# Nanobody variants against FtsE

The target was the cell division ATP-binding protein FtsE from Mycobacterium tuberculosis.

Target sequence: MMITLDHVTKQYKSSARPALDDINVKIDKGEFVFLIGPSGSGKSTFMRLLLAAETPTSGDVRVSKFHVNKLRGRHVPKLRQVIGCVFQDFRLLQQKTVYDNVAFALEVIGKRTDAINRVVPEVLETVGLSGKANRLPDELSGGEQQRVAIARAFVNRPLVLLADEPTGNLDPETSRDIMDLLERINRTGTTVLMATHDHHIVDSMRQRVVELSLGRLVRDEQRGVYGMDR

Starting nanobody, numbered sequentially along the chain: EVQLVESGGGLVQPGGSLRLSCAASGFTYETVLTGWFRQAPGQEREFVAAIRLGDGDTDYSDSAEGRFTISRDNAKNTVYLQMNSLKPEDTGVYFCARLLLFGGFGWLEVWGQGTQVTVSS

Backbone model:
């Protein structure tokens, strides 16, 4: 089991209703899972709990061997080392090159320069950016920027890749290319959890679908589509 | 560009108090945790305290518990370390560091320059 939410409720003090209400989900190692639902359904809170950015009001969150909601703050970075993150707005360091954005992920965990110089070119080739290592983010297309973000998230070979609307700022053809890359990463054994509202991607890939509505899990379907299956 | 600036260090007698500040500027991304570390001459950097910015949950080293208090002011994008009952063993350079929401890169994604704390009679 890679990800487990066991009776998880999260209620913010500012809200009359829980953001997540008694969520029960188990995701095995190597799965590709779509997390879907309308804006405000709880997708962001779900992902924030996995990242230890929030703690649940009640219940238990586990990622691999980590009991996430029981981690002391000093140990949260250890959890974060096994989780890679990709976001809709790319979140690149604008003053660093493509190479340096990806290398940063290894530098912050103390990898040696010789190891960094070996690994970063390899991951840049994997994401199709070998010829662009010296470019700055503002010199790249949205799709290329997302490939940098994916390279950065993947360079440390995480157990889990969390992708929050990774194609939300991309045209349909570019979105397809990004999804192909995420599938390749998943086939290497990385568990992928992707939050999206893109009907076409979800319908075409027929991966497991976990659907939230108003903070509740309303569907968990192994070969799902965005809408209800007929 | 993201910067962290520590302040509030200085020379203090044993039993005294200091309040360190870690102010952030240039951040465009959400912070999950802020931590304080210290480094004495000839020693490795060691964990002192951390606070989760979303809910205020705190963690202290054994040497800090009971004497130090970490707190936050999210409106000012600043984290504080109130150090009471200071001992000569607390002498060192104190660094703050932040773990950002993006990436799972380890806990030391952004560092400040450090502020010197000296406890001597």
């Amino acid at each position: 089991m890679m990800i487990t939410l066991d009776h998880v409720t999260k209620q913010y003090k500012s809200s009359a209703r829980p953001a997540l209400d008694d969520i029960n989900v188990k995701i095995d190692k190597g799965e590709f899972v779509f997390l879907i639902g309308p804006s405000g359904s709880g997708k962001s809170t779900f992902m924030r709990l996995l990242l230890a950015a929030e703690t649940p009001t009640s219940g238990d969150v586990r990622v691999s061997k980590f009991h996430v909601n029981k981690l002391r703050g000093r140990h949260v970075p250890k959890l974060r080392q096994v989780i890679g993150c990709v976001f809709q707005d790319f979140r690149l360091l604008q003053q660093k090159t493509v190479y340096d954005n990806v290398a940063f992920a290894l530098e912050v965990i103390g990898k040696r320069t010789d190891a960094i110089n070996r690994v970063v070119p390899e991951v840049l080739e994997t994401v199709g950016l070998s010829g662009k290592a010296n470019r700055l983010p503002d010199e790249l297309s949205g799709g290329e920027q997302q490939r940098v973000a994916i390279a950065r998230a993947f360079v440390n070979r995480p157990l889990v890749l969390l992708a929050d609307e990774p194609t939300g700022n991309l045209d349909p053809e570019t979105s397809r290319d990004i999804m192909d890359l995420l599938e390749r990463i998943n086939r290497t054994g990385t568990t992928v959890l992707m939050a999206t509202h893109d009907h076409h991607i979800v319908d075409s890939m027929r991966q497991r679908v976990v659907e939230l509505s108003l903070g509740r899990l309303v569907r968990d379907e192994q070969r799902g589509v965005y809408g209800m299956d007929r | 560009e993201v910067q962290l600036v520590e302040s509030g260090g200085g020379l203090v007698q044993p039993g005294g108090s200091l309040r360190l500040s870690c102010a952030a500027s240039g951040f465009t991304y959400e912070t999950v945790l802020t931590g304080w570390f210290r480094q004495a001459p000839g020693q490795e950097r060691e964990f002192v305290a951390a606070i989760r910015l979303g809910d205020g949950d705190t963690d202290y080293s054994d040497s800090a518990e009971g004497r130090f208090t970490i707190s936050r002011d999210n409106a000012k994008n600043t984290v504080y370390l109130q150090m009471n009952s200071l001992k000569p063993e607390d002498t060192g350079v104190y660094f703050c560091a932040r773990l950002l929401l993006f990436g799972g890169f380890g806990w030391l994604e952004v560092w400040g320059q450090g502020t010197q704390v000296t406890v001597s009679s």

All structures and effects on binding described here came from computational prediction, and none was measured in a laboratory.

Step 1. With G54S and F105P in the nanobody, predicted affinity rose slightly, and this variant became the working design. In CDR3, proline kept the phenylalanine's contacts with target A105, V108 and R152 and, in a shifted pose, also reached target R80 and F104. Its compact, rigid ring may have suited this helical surface. The CDR2 serine only grazed target A53 and E54, though neither mutation was tested alone.

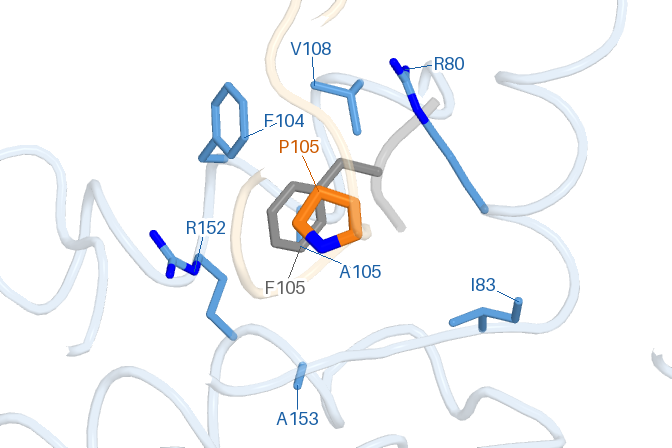
F105P is shown near target R80, F104, A105, V108 and R152, with the old side chain gray, the new one orange and target residues blue. Each close-up shows one of several predicted models, with close polar atoms joined by dashes; the description keeps to bonds found in a majority of the models.

Step 2. P105Y and W107I ranked worse and were dropped. The tyrosine hydrogen-bonded to the backbone of target C85 but left the patch that proline had covered. Tryptophan had lain against target L51, V76, L79 and R80, whereas isoleucine met only target V108 as the pose moved. Giving up two broad contact areas probably outweighed the new bonds.

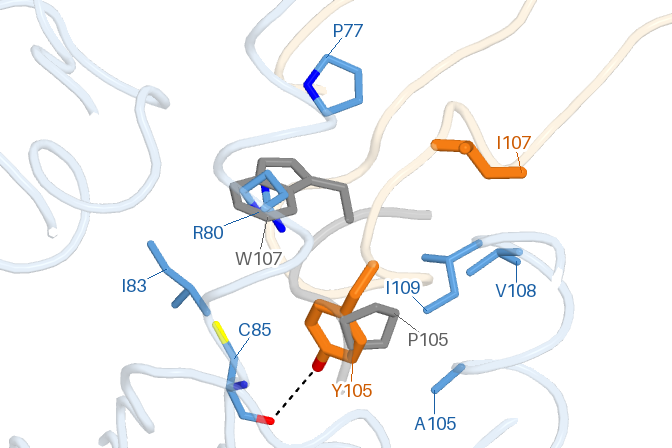
P105Y and W107I are shown with target P77, R80, C85 and V108.

Step 3. Y29F, G103E and W107F together gave what was expected to be a stronger binder, the new working design. Where glycine had made little contact, glutamate formed a salt bridge with target R152 and hydrogen bonds to the backbone of target F87 and R91. Binder F107 lost the tryptophan's contacts with target L51 but stayed against target V76, L79 and R80, and binder F29 still rested on target R91. This step alone could not show which mutation helped.

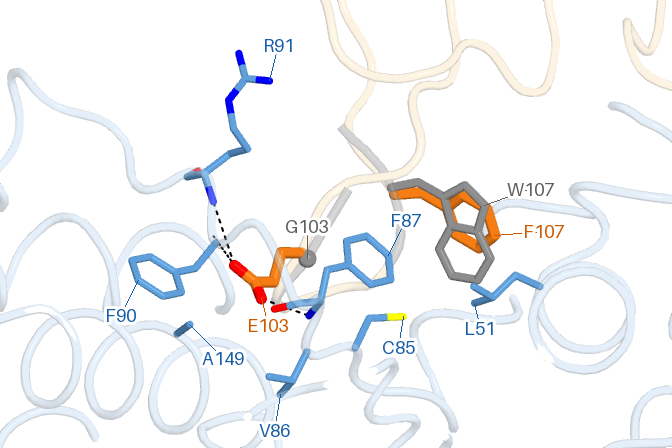
G103E and W107F appear alongside target L51, V86, F87, F90 and R91.

Step 4. Predicted affinity fell sharply with F27D, F102V and G104W, which were discarded. The nanobody could not be placed reliably, so there were no new contacts to interpret. Previously, binder F102 had touched target L93, F104 and R152, and binder G104 had made a backbone hydrogen bond with target C85. Shrinking one residue while greatly enlarging the other may have spoiled the fit of CDR3.

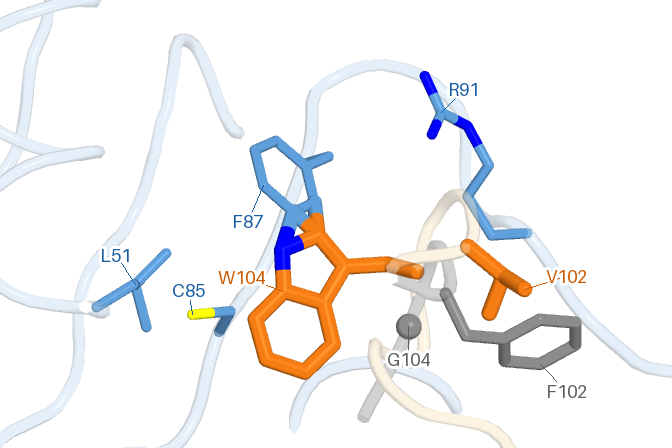
G104W and F102V are drawn near target L51, C85, F87 and R91, with the old binder laid onto the new pose.

Step 5. The combination of L99I, F102L and E103G ranked far worse and was not kept. Isoleucine retained the contact with target P77 but lost target V76, perhaps because its side chain branches closer to the backbone. Leucine covered much the same target residues as the phenylalanine had, while glycine gave up the salt bridge to target R152 and the bonds to target F87 and R91.

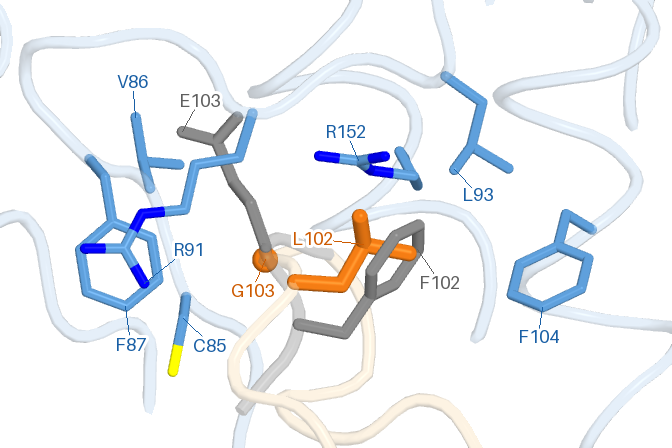
E103G and F102L are shown among target F87, R91, L93, F104 and R152.

Step 6. F102L and E103G on their own lowered predicted affinity, and the working design stayed as it was. Leucine again met target R91, L93, F104 and R152, and glycine kept only a backbone hydrogen bond to target R152. The loss was smaller than in step 5, which differed only by L99I, suggesting that isoleucine at binder position 99 carried a cost of its own.

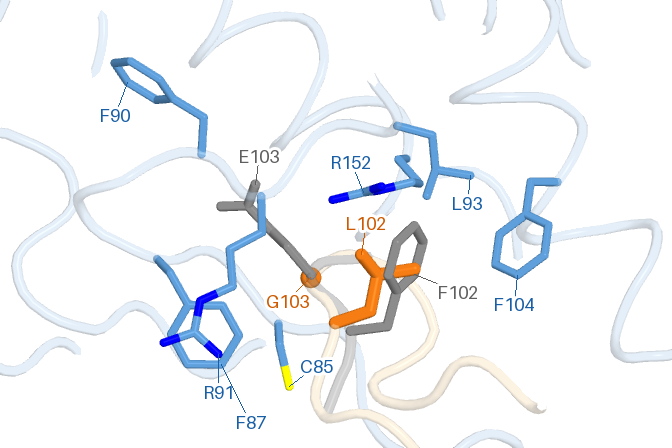
Target F87, F90, R91, L93, F104 and R152 are drawn around E103G and F102L.

Step 7. A variant with G104F, P105G and E109R was expected to be a weaker binder and was set aside. The new phenylalanine reached target I83, G84, A105, R152 and A153, but the backbone bond to target C85 disappeared and the pose shifted. Arginine at binder position 109 touched target V108 and could not replace the glutamate's salt bridge with target R80. The added hydrophobic contact apparently did not repay these losses or the removal of the stiff proline.

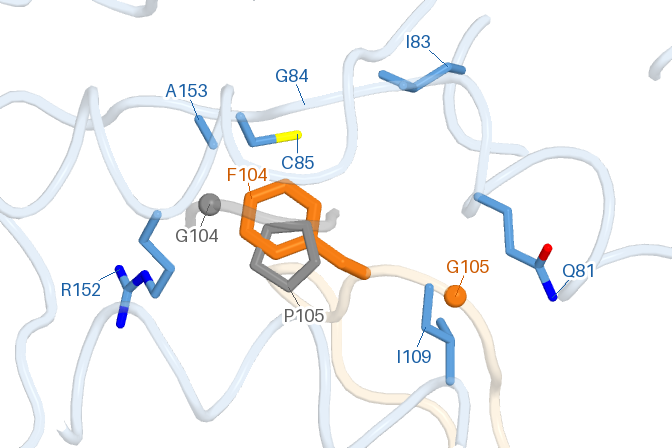
G104F and P105G are shown near target Q81, I83, G84, C85 and R152, with the old binder overlaid on the new pose.

Step 8. F29Q and D59Q brought a large fall in predicted affinity and were rejected. The aspartate had formed salt bridges with target R72 and R74. Neutral glutamine could hydrogen-bond to the target backbone at L71 and G73 but offered those arginines no opposite charge, a likely source of the loss. Binder Q29 also had no lasting contact, whereas phenylalanine had leaned on target R91.

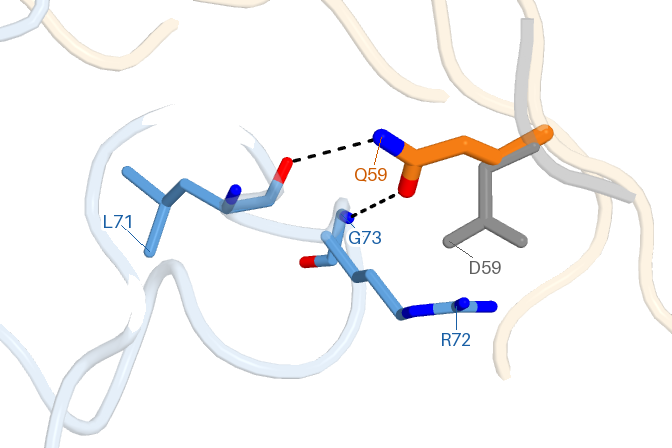
D59Q is shown beside target L71, R72 and G73, with the old binder superposed on the new pose.

Step 9. L33H with G104I ranked far worse, leaving the working design unchanged. No dependable model of the complex emerged. Histidine put a more polar group where leucine had rested on target G73 and V76, and isoleucine added branched bulk where the binder's backbone had bonded to target C85. Either could have disturbed the fit.

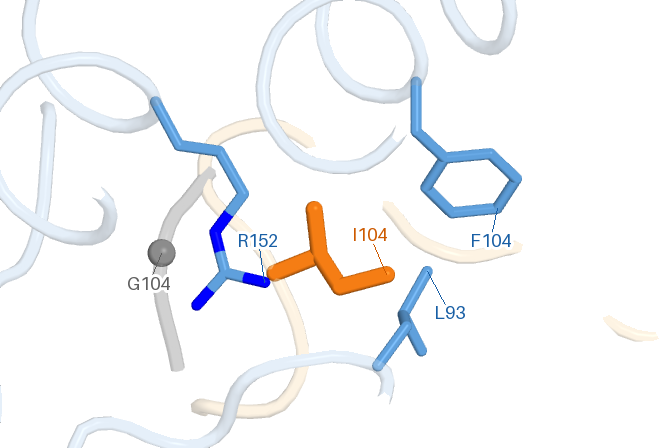
G104I appears with target L93, F104 and R152, with the old binder laid onto the new pose.

Step 10. R52T and S54F were expected to make a much weaker binder and were dropped. The variant's position on FtsE was uncertain. In the working design, both CDR2 residues had hydrogen-bonded to target T55, and the arginine also to the backbone of target L71. Threonine was probably too short to do the arginine's job, and phenylalanine lacked the serine's hydroxyl.

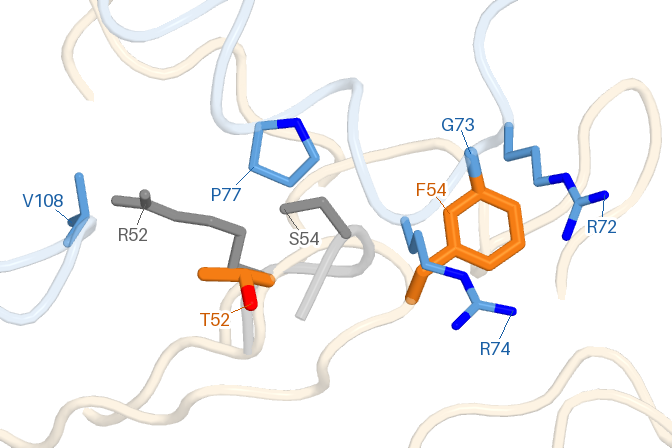
S54F and R52T are drawn with target R72, G73, R74 and P77, with the old binder overlaid on the new pose.

Step 11. After F102D and E103G, predicted affinity fell steeply, so the pair was not carried forward. Aspartate gained a salt bridge with target R91 but abandoned the phenylalanine's contacts with target L93, F104 and R152. Glycine lost the glutamate's bonds and merely brushed target L93 in an altered pose. Despite its arginines, the surface around binder position 102 seemed to favor a large nonpolar group.

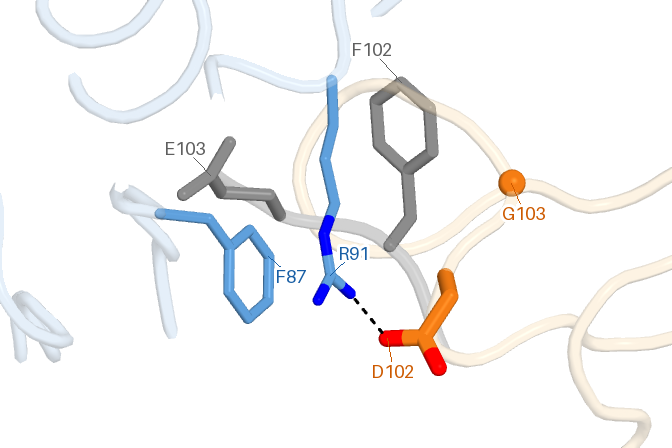
E103G and F102D are shown by target F87 and R91, with the old binder superposed on the new pose.

Step 12. L101W and E103D ranked far worse and were discarded. The prediction settled on no trustworthy arrangement, so any explanation was tentative. Tryptophan may have been too large for the leucine's place against target L51 and A53, and aspartate may have been too short to reproduce the glutamate's bonds to target F87, R91 and R152.

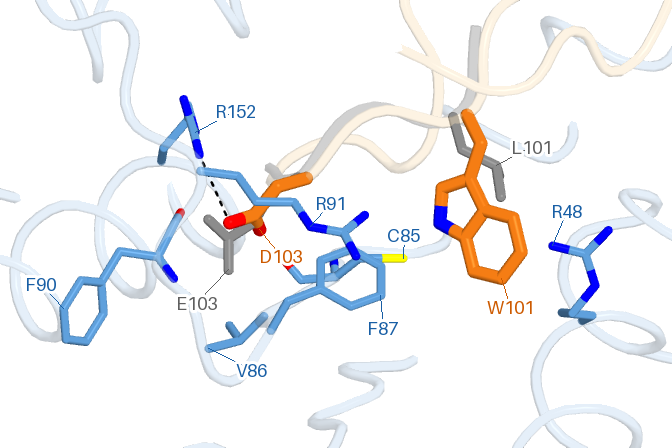
E103D and L101W appear among target R48, C85, F87, R91 and R152.

Step 13. F29Y and E103G raised predicted affinity and were taken into the working design. Tyrosine lay against target R91, as phenylalanine had. Glycine surrendered the glutamate's salt bridge and hydrogen bonds, but its neighbors gained contacts: binder L101 and F102 with target R91, and binder P105 with target R80. A smaller residue may have let the loop settle more closely. Because both mutations undid changes from step 3, this variant differed from the step 1 design only by W107F, which isolated that mutation as favorable.

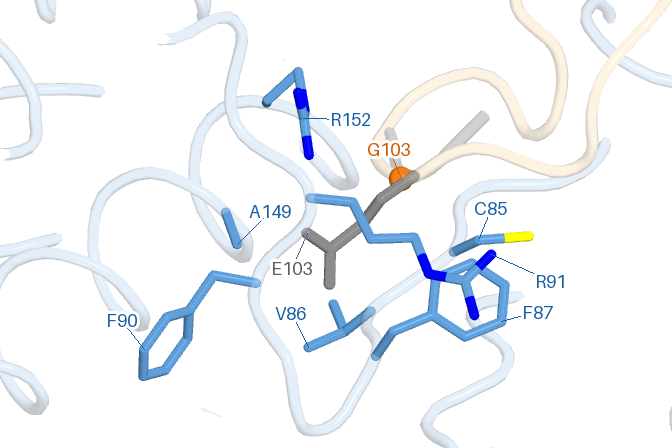
E103G is shown with target C85, F87, F90, R91 and R152.

Step 14. Y29F combined with L101F was expected to give a much weaker binder and was not kept. The ring at binder position 101 still touched target L51 and reached target C85 and F87, but the leucine's contact with target A53 and its backbone bond to target R91 were gone. Binder F29 also came away from target R91. The extra bulk at position 101 may have displaced CDR1 as well.

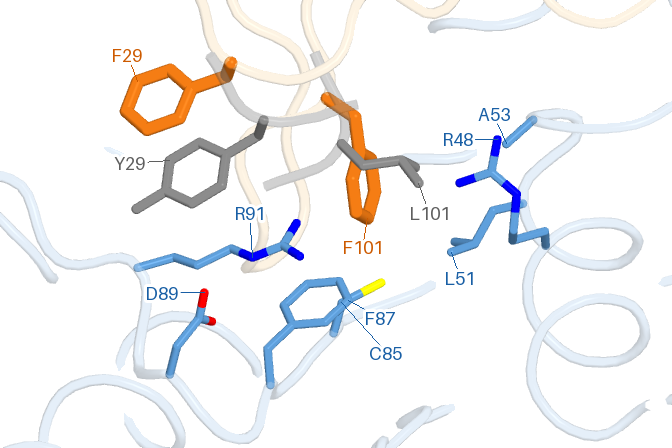
L101F and Y29F are drawn beside target L51, A53, C85, F87 and R91.

Step 15. Y29F and G104F ranked far worse, and the working design stood. Binder position 29 kept its contact with target R91, which pointed to G104F as the likelier cause. That new ring lay against target F104, A105, V108 and R152, but the backbone bond to target C85 was lost, and binder F102 and P105 both parted from target F104. It seemed to compete for a surface that its neighbors already covered.

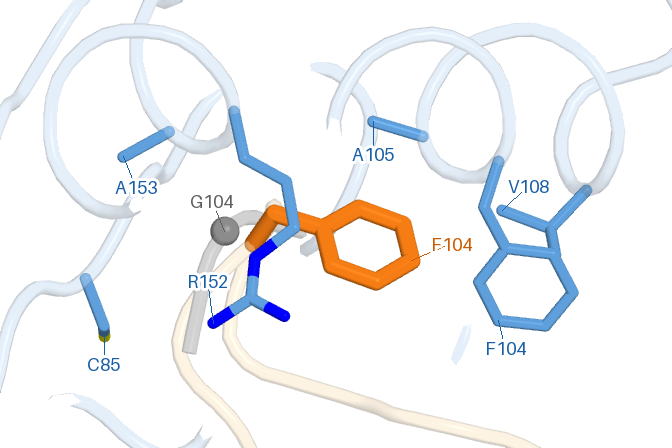
The binder's G104F is shown with target C85, F104, A105, V108 and R152.

Step 16. Predicted affinity fell a long way with L99F and P105G, and both were dropped. Phenylalanine touched target P77 just as leucine had, gaining no new partner. Glycine only skimmed the target where proline had sat against target R80, F104, A105 and V108. Lost packing and a looser loop were plausible causes, although a cost from L99F could not be excluded.

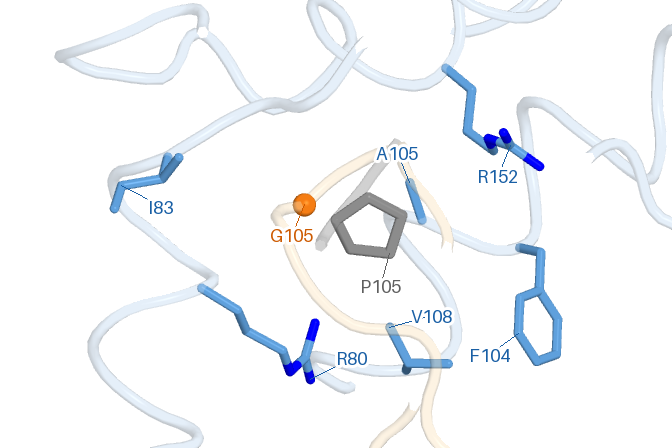
P105G appears next to target R80, F104, A105 and V108.

Step 17. G104E and P105L ranked far worse and were rejected. The complex could not be modelled with confidence, so only the old contacts offered clues. Glutamate added bulk and charge where glycine had bonded to the strand at target C85, while leucine removed the proline's constraint on the backbone. Either may have changed the shape of CDR3.

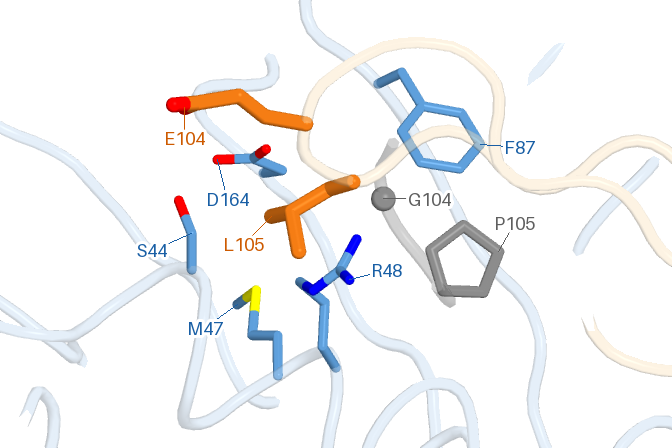
P105L and G104E are shown near target S44, M47, R48, F87 and D164, with the old binder laid onto the new pose.

Step 18. L33F and S54N left predicted affinity about the same, and the working design was retained. Phenylalanine met target G73 and V76, as leucine had. Asparagine kept the serine's hydrogen bond to the backbone of target A53 and added one to target E54. Losses elsewhere, including the contact between binder F102 and target R152, may have offset that gain.

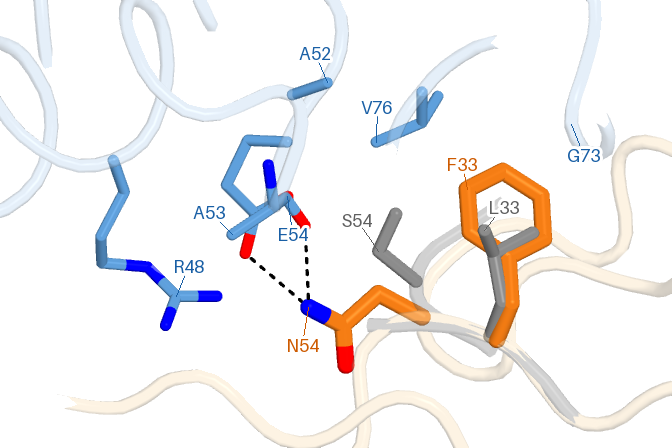
L33F and S54N are drawn with target A53, E54, G73 and V76.

The best design overall was the one from step 13. It differed from the start by G54S, F105P and W107F, ranked far better, and had a confidently predicted interface.

Final sequence: EVQLVESGGGLVQPGGSLRLSCAASGFTYETVLTGWFRQAPGQEREFVAAIRLSDGDTDYSDSAEGRFTISRDNAKNTVYLQMNSLKPEDTGVYFCARLLLFGGPGFLEVWGQGTQVTVSS

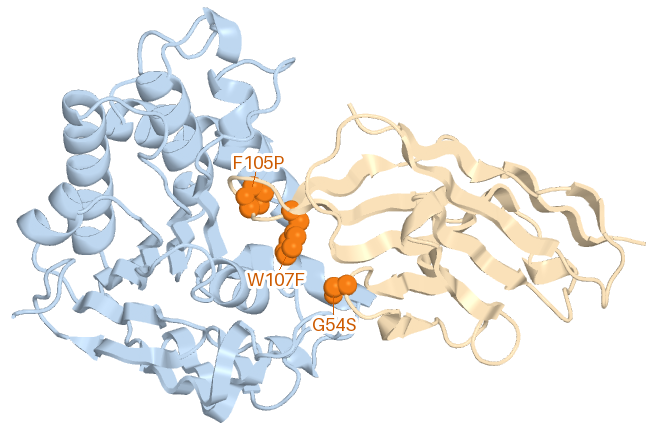
The whole final complex is shown with the target pale blue, the binder pale orange and the side chains that differ from the start as orange spheres.

Against FtsE, the predictions favored a largely hydrophobic CDR3 with closely fitted side chains. Phenylalanine at binder position 107, against target L51, V76, P77, L79 and R80, had the clearest individual support. The best design also had proline at 105 on the helical patch around target A105 and V108, phenylalanine at 102 among target R91, L93, F104 and R152, and leucines at 99 and 101 on target P77 and L51, respectively. Binder G104 bonded to the backbone of target C85, and every variant that replaced it ranked worse, although each carried other mutations too. Glycine was sufficient at binder position 103, even though glutamate made more contacts there.

Around this core, the favored designs set acidic side chains against the target's arginines: binder E30 with target R48, binder D59 with target R74, and binder E109 with target R80. They also had an aromatic ring at binder position 29, a nonpolar residue at 33, and hydrogen-bonding side chains at 52, 54 and 55. Judging mostly from combined mutations, the predictions argued against added bulk at binder positions 101 and 104, a smaller or charged residue at 102, branching near the backbone at 99, and the loss of proline at 105 or of the negative charges at 59 and 109.